Mutational analysis of a nanobody modelled against a Kitasatospora VOC family protein

The target was a VOC family protein from an unclassified Kitasatospora, possibly a single domain of it. The site comprised strands, the loops beside them and helical residues. All structures and effects on binding described here came from prediction, and none was measured in a laboratory.

Target sequence: MAILKTYARLWVDSLDEALPLLRTLTGAEPDLRLGFEAVELAAVGDFLVIAGTAGERARYAHATATVVVSDLDELRATLLAAGAVITTPETPAPTGRFLYARHADGAEIEYVEWTAELVRRIVRPAP

Starting nanobody: QVQLVESGGGLVQAGGSLRLSCAASGYTSSIFYMGWYRQAPGKERELVAGILIDDGTAYYADSVKGRFTISRDNAKNTVYLQMNSLKPEDTAVYYCAANQDYLDPSQYWGQGTQVTVSS

Predicted structure:
Amino acid sequence: MAILKTYARLWVDSLDEALPLLRTLTGAEPDLRLGFEAVELAAVGDFLVIAGTAGERARYAHATATVVVSDLDELRATLLAAGAVITTPETPAPTGRFLYARHADGAEIEYVEWTAELVRRIVRPAP
Amino acid sequence: QVQLVESGGGLVQAGGSLRLSCAASGYTSSIFYMGWYRQAPGKERELVAGILIDDGTAYYADSVKGRFTISRDNAKNTVYLQMNSLKPEDTAVYYCAANQDYLDPSQYWGQGTQVTVSS
Repeated sequence: MAILKTYARLWVDSLDEALPLLRTLTGAEPDLRLGFEAVELAAVGDFLVIAGTAGERARYAHATATVVVSDLDELRATLLAAGAVITTPETPAPTGRFLYARHADGAEIEYVEWTAELVRRIVRPAP
Repeated sequence: QVQLVESGGGLVQAGGSLRLSCAASGYTSSIFYMGWYRQAPGKERELVAGILIDDGTAYYADSVKGRFTISRDNAKNTVYLQMNSLKPEDTAVYYCAANQDYLDPSQYWGQGTQVTVSS
């Protein structure tokens, strides 16, 4: 099991308004943009930007990071052995599958296993 | 724009079966995800089943696992939801959703099809 990518999560009202600063800070364009239920998502450098009204994004506001892992089942077993609680069970999404966990220290993180295609596209892009 | 057309809803007795279809058209890039969601009166919309188009991996909500099967026909950009052993709690409007391109910020939704399961 490996951590492939870690994102700092940002909650905003509008992606279009937030992205110019992030492009400047990271020197990068978004390499992922998609809609998911009531929110829009964009990955820019090491930021994951979640856009929607405060009500629409409230479901996601409790987690501080999104961590892409190579094996979600192994990750879950490790978390449980360390005393973490699964707060959102394994759930499918357009990117693959995710869960939320609260660590024993109170930190809450989204853990996601991306599809092989998305890993190839973003983590191991072809030259 | 991507258009999704659901069909196959209706009224059915508990224990019966229905098959929903969702056909996608108007896409400008490859669709990589299609999913079925449902919303009962007074409840939030919830995922029922999803399929990752690239490798065919299917996922199910626990409440439908073993009873519902999602499948795809990639030649037609169509997904199906076979619903068996239907229960009154499966009563809802069922919606199809899709994502195209990993840089399209939209998720596309159909208009919904009513499924009603009588006891």

Both chains were numbered sequentially, without an antibody scheme. Each mutant of the nanobody was built on and compared with the reference, the best design up to that point.

Tyr102Thr+Leu103Trp, in CDR3, gave a large predicted loss. Tyr102 had rested against target Leu32, Glu117, Leu118 and Arg121 and formed a backbone hydrogen bond with Arg33, while Leu103 lay on target Asp31 and Leu32. The mutant could not be placed reliably, perhaps because shrinking one side chain and enlarging its neighbour spoiled the fit.

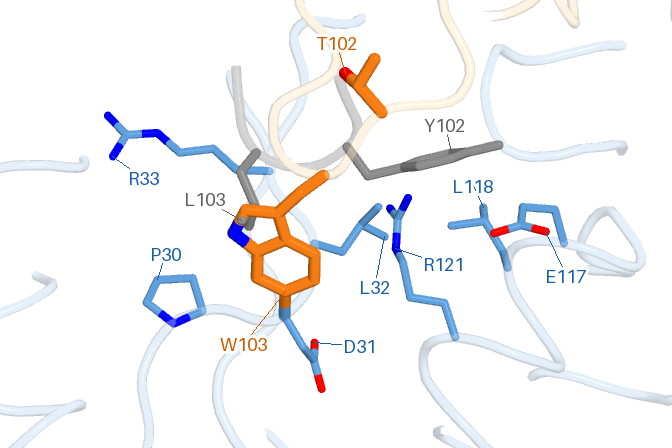
Tyr102Thr+Leu103Trp near target Leu32, Glu117 and Arg121, with old side chains in gray, new ones in orange and target residues in blue. Only one of the repeated predictions is pictured each time, with dashes for its possible hydrogen bonds; the text goes by what most predictions agree on, which may be fewer bonds.

With Tyr33Phe+Asp104Gly, the modelled interface deteriorated sharply. Tyr33 in CDR1 had contacted target Pro94, whereas Asp104 in CDR3 only grazed target Arg33, Leu34 and Gly35. No dependable binding mode emerged, and the effects of removing a hydroxyl and loosening the loop could not be separated.

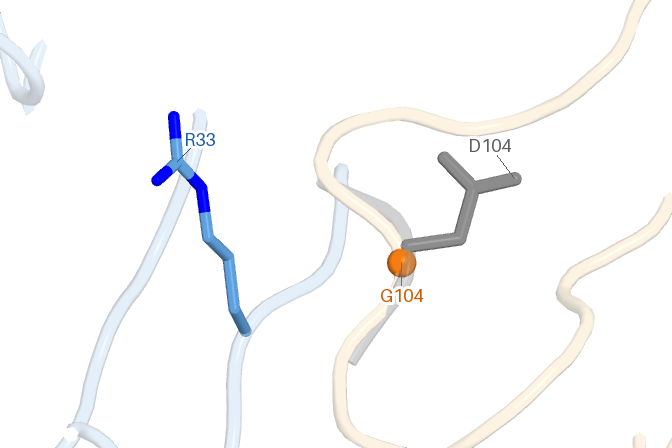
Asp104Gly beside target Arg33.

Leu103Val+Asp104Ile came out far behind in the prediction, with no settled position on the target. Adjacent β-branched residues may have distorted CDR3 where it passed target Asp31 to Gly35.

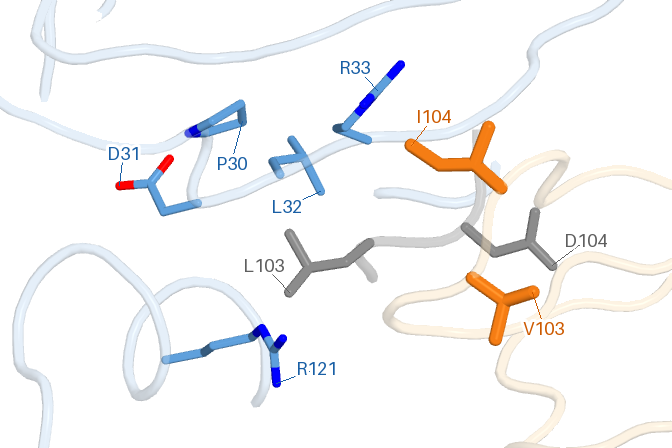
Leu103Val+Asp104Ile overlaid on the reference pose, near target Asp31, Leu32 and Arg33.

Leu52His+Asn99Trp produced a predicted gain and became the reference. His52 in CDR2 lay against target Thr115, as leucine had. Trp99 in CDR3 kept the asparagine's hydrogen bond to the target Gly35 backbone and its contact with Pro94, offering the proline a broad aromatic surface. The nanobody also shifted: its Phe32 reached target Leu34, its Tyr59 reached target Gly96, and its framework Glu44 formed a salt bridge with target Arg59. This comparison could not divide the credit between the mutations.

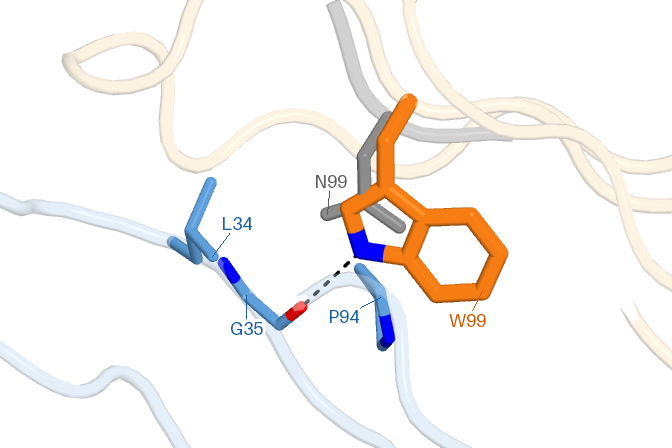
Asn99Trp with target Leu34, Gly35 and Pro94.

Tyr59Leu, in CDR2, left the prediction essentially unchanged. Leucine retained the tyrosine's contacts with target Pro92, Gly96 and Arg97 but not Thr115, suggesting that the ring was dispensable.

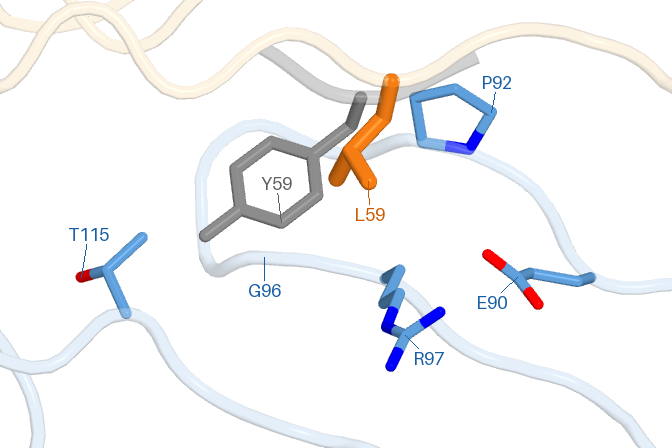
Tyr59Leu with target Pro92, Gly96, Arg97 and Thr115.

Asp104Thr was expected to reduce affinity greatly. The backbone hydrogen bond that Asp104 now made with target Arg33 survived, but nanobody Phe32 lost target Leu34, and nanobody Tyr102 lost target Glu117. Aspartate may have shaped the loop or complemented the arginine's charge, although no salt bridge was seen.

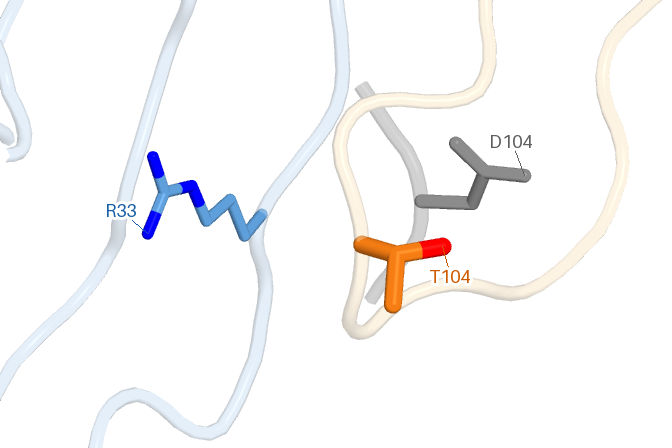
Asp104Thr beside target Arg33.

Trp99Gln+Tyr102Phe was far inferior by the score and had no credible docking position. It removed both the indole beside target Pro94 and the hydroxyl of the ring lying among target Leu32, Glu117, Leu118 and Arg121. Either could have mattered.

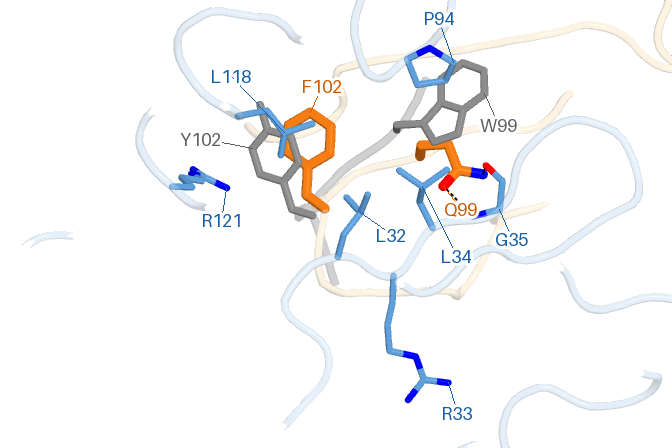
Trp99Gln+Tyr102Phe with target Leu32, Gly35, Pro94, Leu118 and Arg121.

A large predicted loss followed Tyr59Leu+Gln107His, whose placement was uncertain. Gln107 in CDR3 had lain on target Gly35 and Phe36 and hydrogen-bonded to the Glu37 backbone. Because Tyr59Leu alone was neutral, the less flexible histidine, or the combination, was the likely cause.

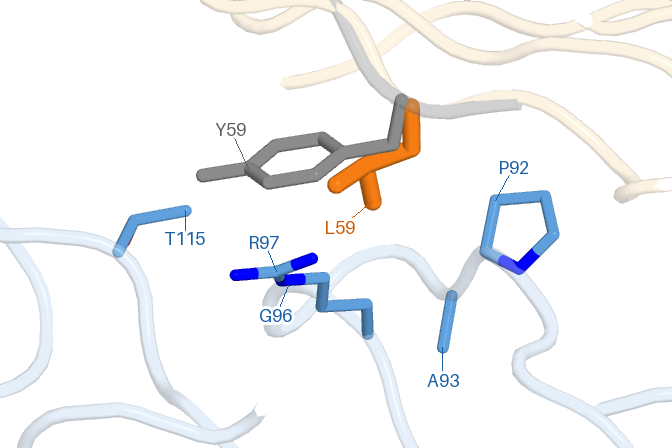
Tyr59Leu overlaid on the reference pose, near target Pro92, Gly96 and Arg97.

Asp101Tyr+Tyr102Thr fell far behind in the prediction and did not dock convincingly. Asp101 in CDR3 had only brushed target Leu34, and a ring there evidently did not make up for losing the adjacent one against target Leu32 and Leu118.

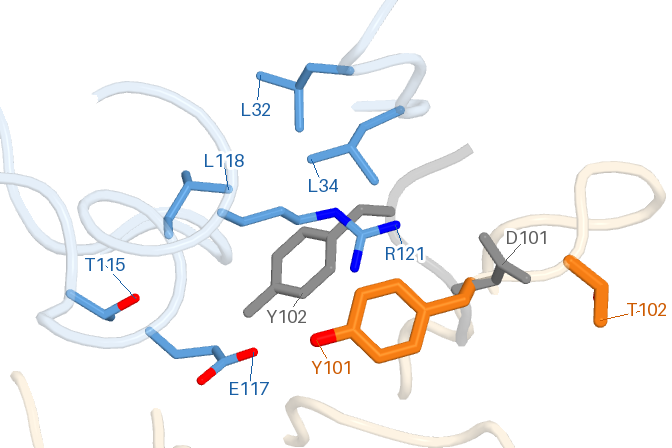
Asp101Tyr+Tyr102Thr overlaid on the reference pose, near target Leu32, Leu34 and Leu118.

For Tyr33Arg+Asp101Asn, the modelled interface deteriorated severely, leaving no reliable pose. In the reference, Tyr33 covered target Ala93 and Pro94 and hydrogen-bonded to the Ala93 backbone. A charged, flexible arginine plausibly suited this nonpolar patch poorly, although neutralizing Asp101 could also have contributed.

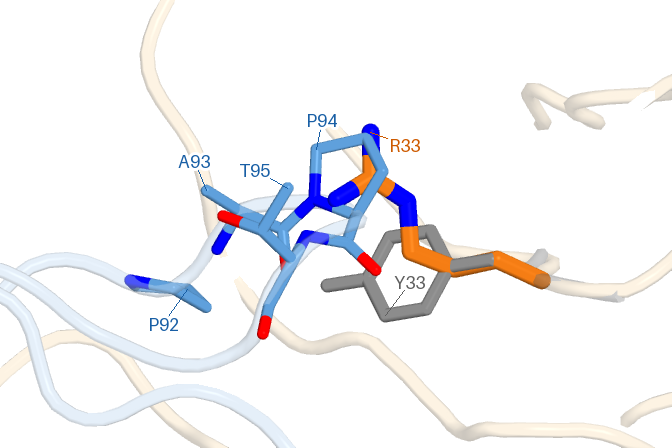
Tyr33Arg overlaid on the reference pose, near target Pro92, Ala93 and Pro94.

Trp99Gln alone caused a large predicted loss. Glutamine kept the hydrogen bond to target Gly35 and the contact with Pro94, and new contacts joined nanobody His52 to the target Pro94 backbone and nanobody Pro105 to target Leu34. However, Gln107 lost target Phe36 and Glu37, and Tyr102 lost target Glu117. The bulk of tryptophan therefore seemed to help seat CDR3 as a whole.

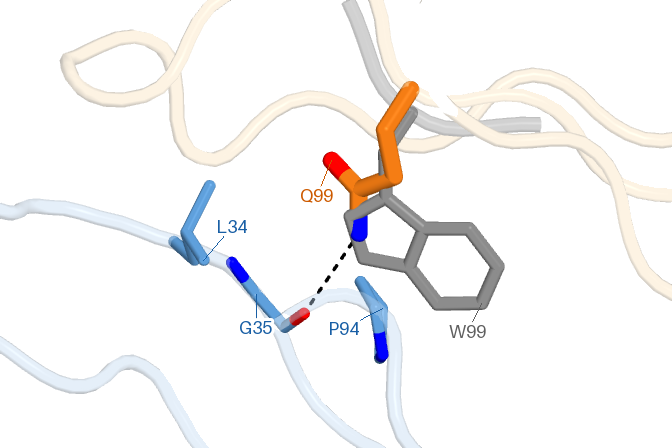
Trp99Gln with target Leu34, Gly35 and Pro94.

Tyr102Arg was expected to reduce affinity substantially, and no trustworthy complex was obtained. The mutation replaced the ring against target Leu32 and Leu118 with a positive charge near target Arg121, a possible source of repulsion.

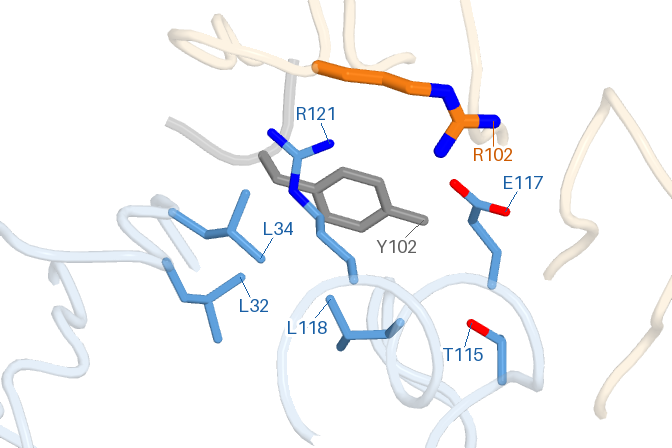
Tyr102Arg overlaid on the reference pose, near target Leu32, Glu117, Leu118 and Arg121.

Tyr33His+Gln107Arg proved far inferior by the score. The nanobody bound differently in the model: His33 made no persistent contact in place of the tyrosine's hold on target Ala93 and Pro94, and Arg107 hydrogen-bonded to target Thr91 instead of Glu37. The new bond apparently did not compensate for the original arrangement.

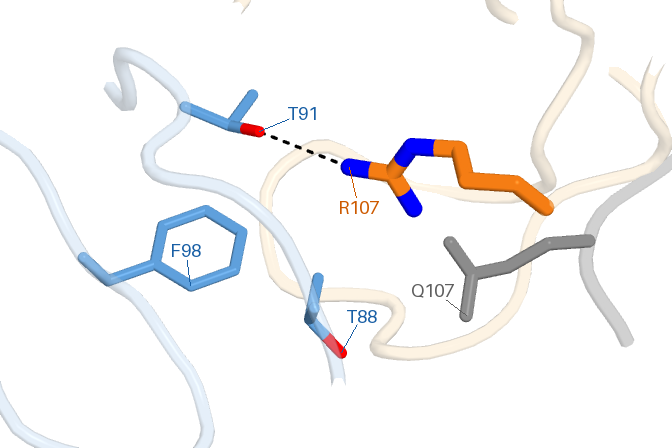
Gln107Arg near target Thr88, Thr91 and Phe98, with the reference nanobody overlaid on the mutant's pose.

Tyr59Ile came out level in the prediction. Like leucine, isoleucine kept target Pro92, Gly96 and Arg97 and gave up Thr115. Nanobody His52 gained hydrogen bonds to the backbone of target Ala93 and Pro94, without net benefit.

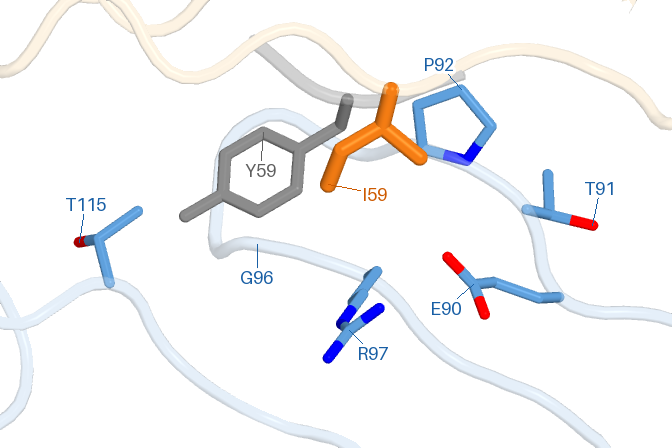
Tyr59Ile with target Pro92, Gly96, Arg97 and Thr115.

Tyr102Arg+Gln107Val made little predicted difference. Arg102 kept the backbone bond to target Arg33 and the contacts with Leu32 and Arg121, despite the latter's like charge, but lost Glu117 and Leu118. Val107 touched only target Gly35. Valine thus appeared to offset the penalty of Tyr102Arg alone, for reasons the contacts did not reveal, so neither original residue was indispensable.

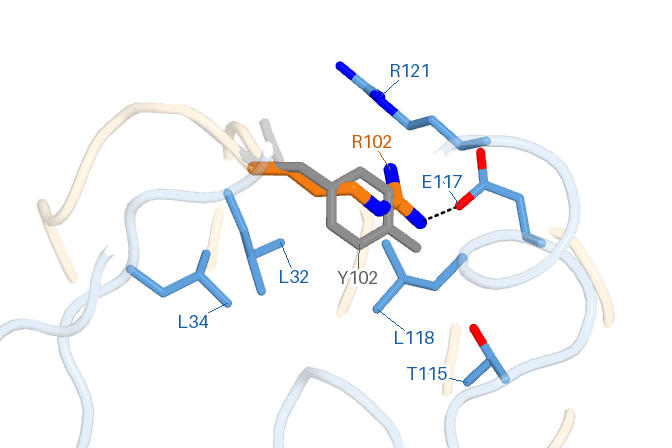
Tyr102Arg with target Leu32, Glu117, Leu118 and Arg121.

Tyr102Gly+Leu103Met led to a large predicted loss, without a well-defined pose. Glycine removed the side chain facing target Leu118 and Arg121, and a more flexible methionine replaced leucine on target Asp31 and Leu32, so both packing and loop rigidity may have suffered.

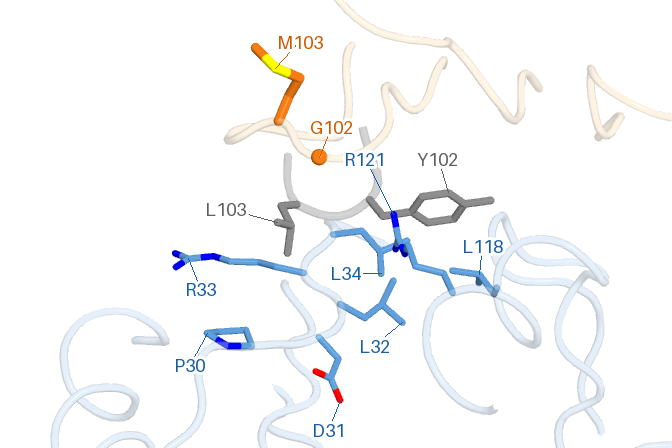
Tyr102Gly+Leu103Met with target Asp31, Leu32, Leu118 and Arg121.

Tyr59Arg was expected to enhance affinity and became the reference. The arginine lay against target Gly96 and Arg97 but no longer reached Pro92 or Thr115, and nanobody Tyr102 lost target Glu117. Arginines can stack despite their like charges, but these contacts did not explain the gain.

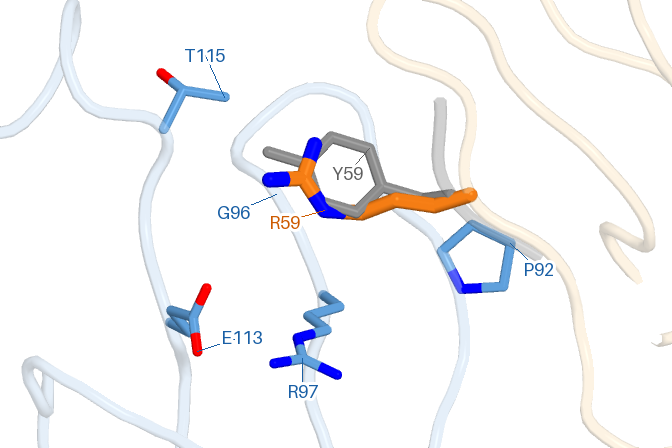
Tyr59Arg with target Pro92, Gly96, Arg97 and Glu113.

The best design overall carried Leu52His+Tyr59Arg+Asn99Trp. It came out far ahead of the starting nanobody in the prediction, although confidence in its interface was only moderate.

Final nanobody: QVQLVESGGGLVQAGGSLRLSCAASGYTSSIFYMGWYRQAPGKERELVAGIHIDDGTARYADSVKGRFTISRDNAKNTVYLQMNSLKPEDTAVYYCAAWQDYLDPSQYWGQGTQVTVSS

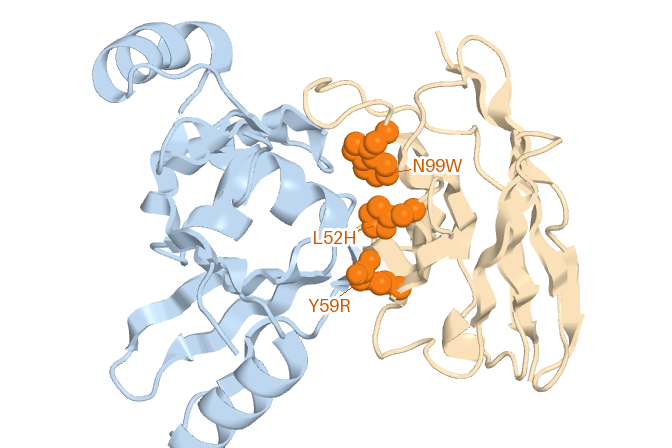
The final complex, with the target in pale blue, the nanobody in pale orange and side chains differing from the start as orange spheres.

Taken together, the predictions favored a CDR3 running along target Asp31 to Glu37, with backbone hydrogen bonds from nanobody Tyr102 and Asp104 to target Arg33 and from Pro105 to target Gly35. Single mutations supported tryptophan over glutamine at nanobody position 99, beside target Pro94, and aspartate over threonine at 104. At 102, tyrosine suited target Leu32, Leu118 and Arg121, and arginine was tolerated only alongside Val107. Nanobody Phe32 and Tyr33 supplied further aromatic cover for target Pro94, Leu103 covered target Leu32, and His52 and Gln107 bonded to the target backbone, although none of these was tested alone. Position 59 accepted aliphatic residues but did best with arginine. At the margins, framework Glu44 and Lys65 formed salt bridges with target Arg59 and Glu90, respectively.

The predictions argued against replacing nanobody Trp99 or Asp104 and against small residues at 102. Paired mutations involving Tyr33 or Leu103 also fared consistently poorly. Individual contacts were an unreliable guide, since added hydrogen bonds did not ensure a predicted gain and a nearby like charge did not preclude one.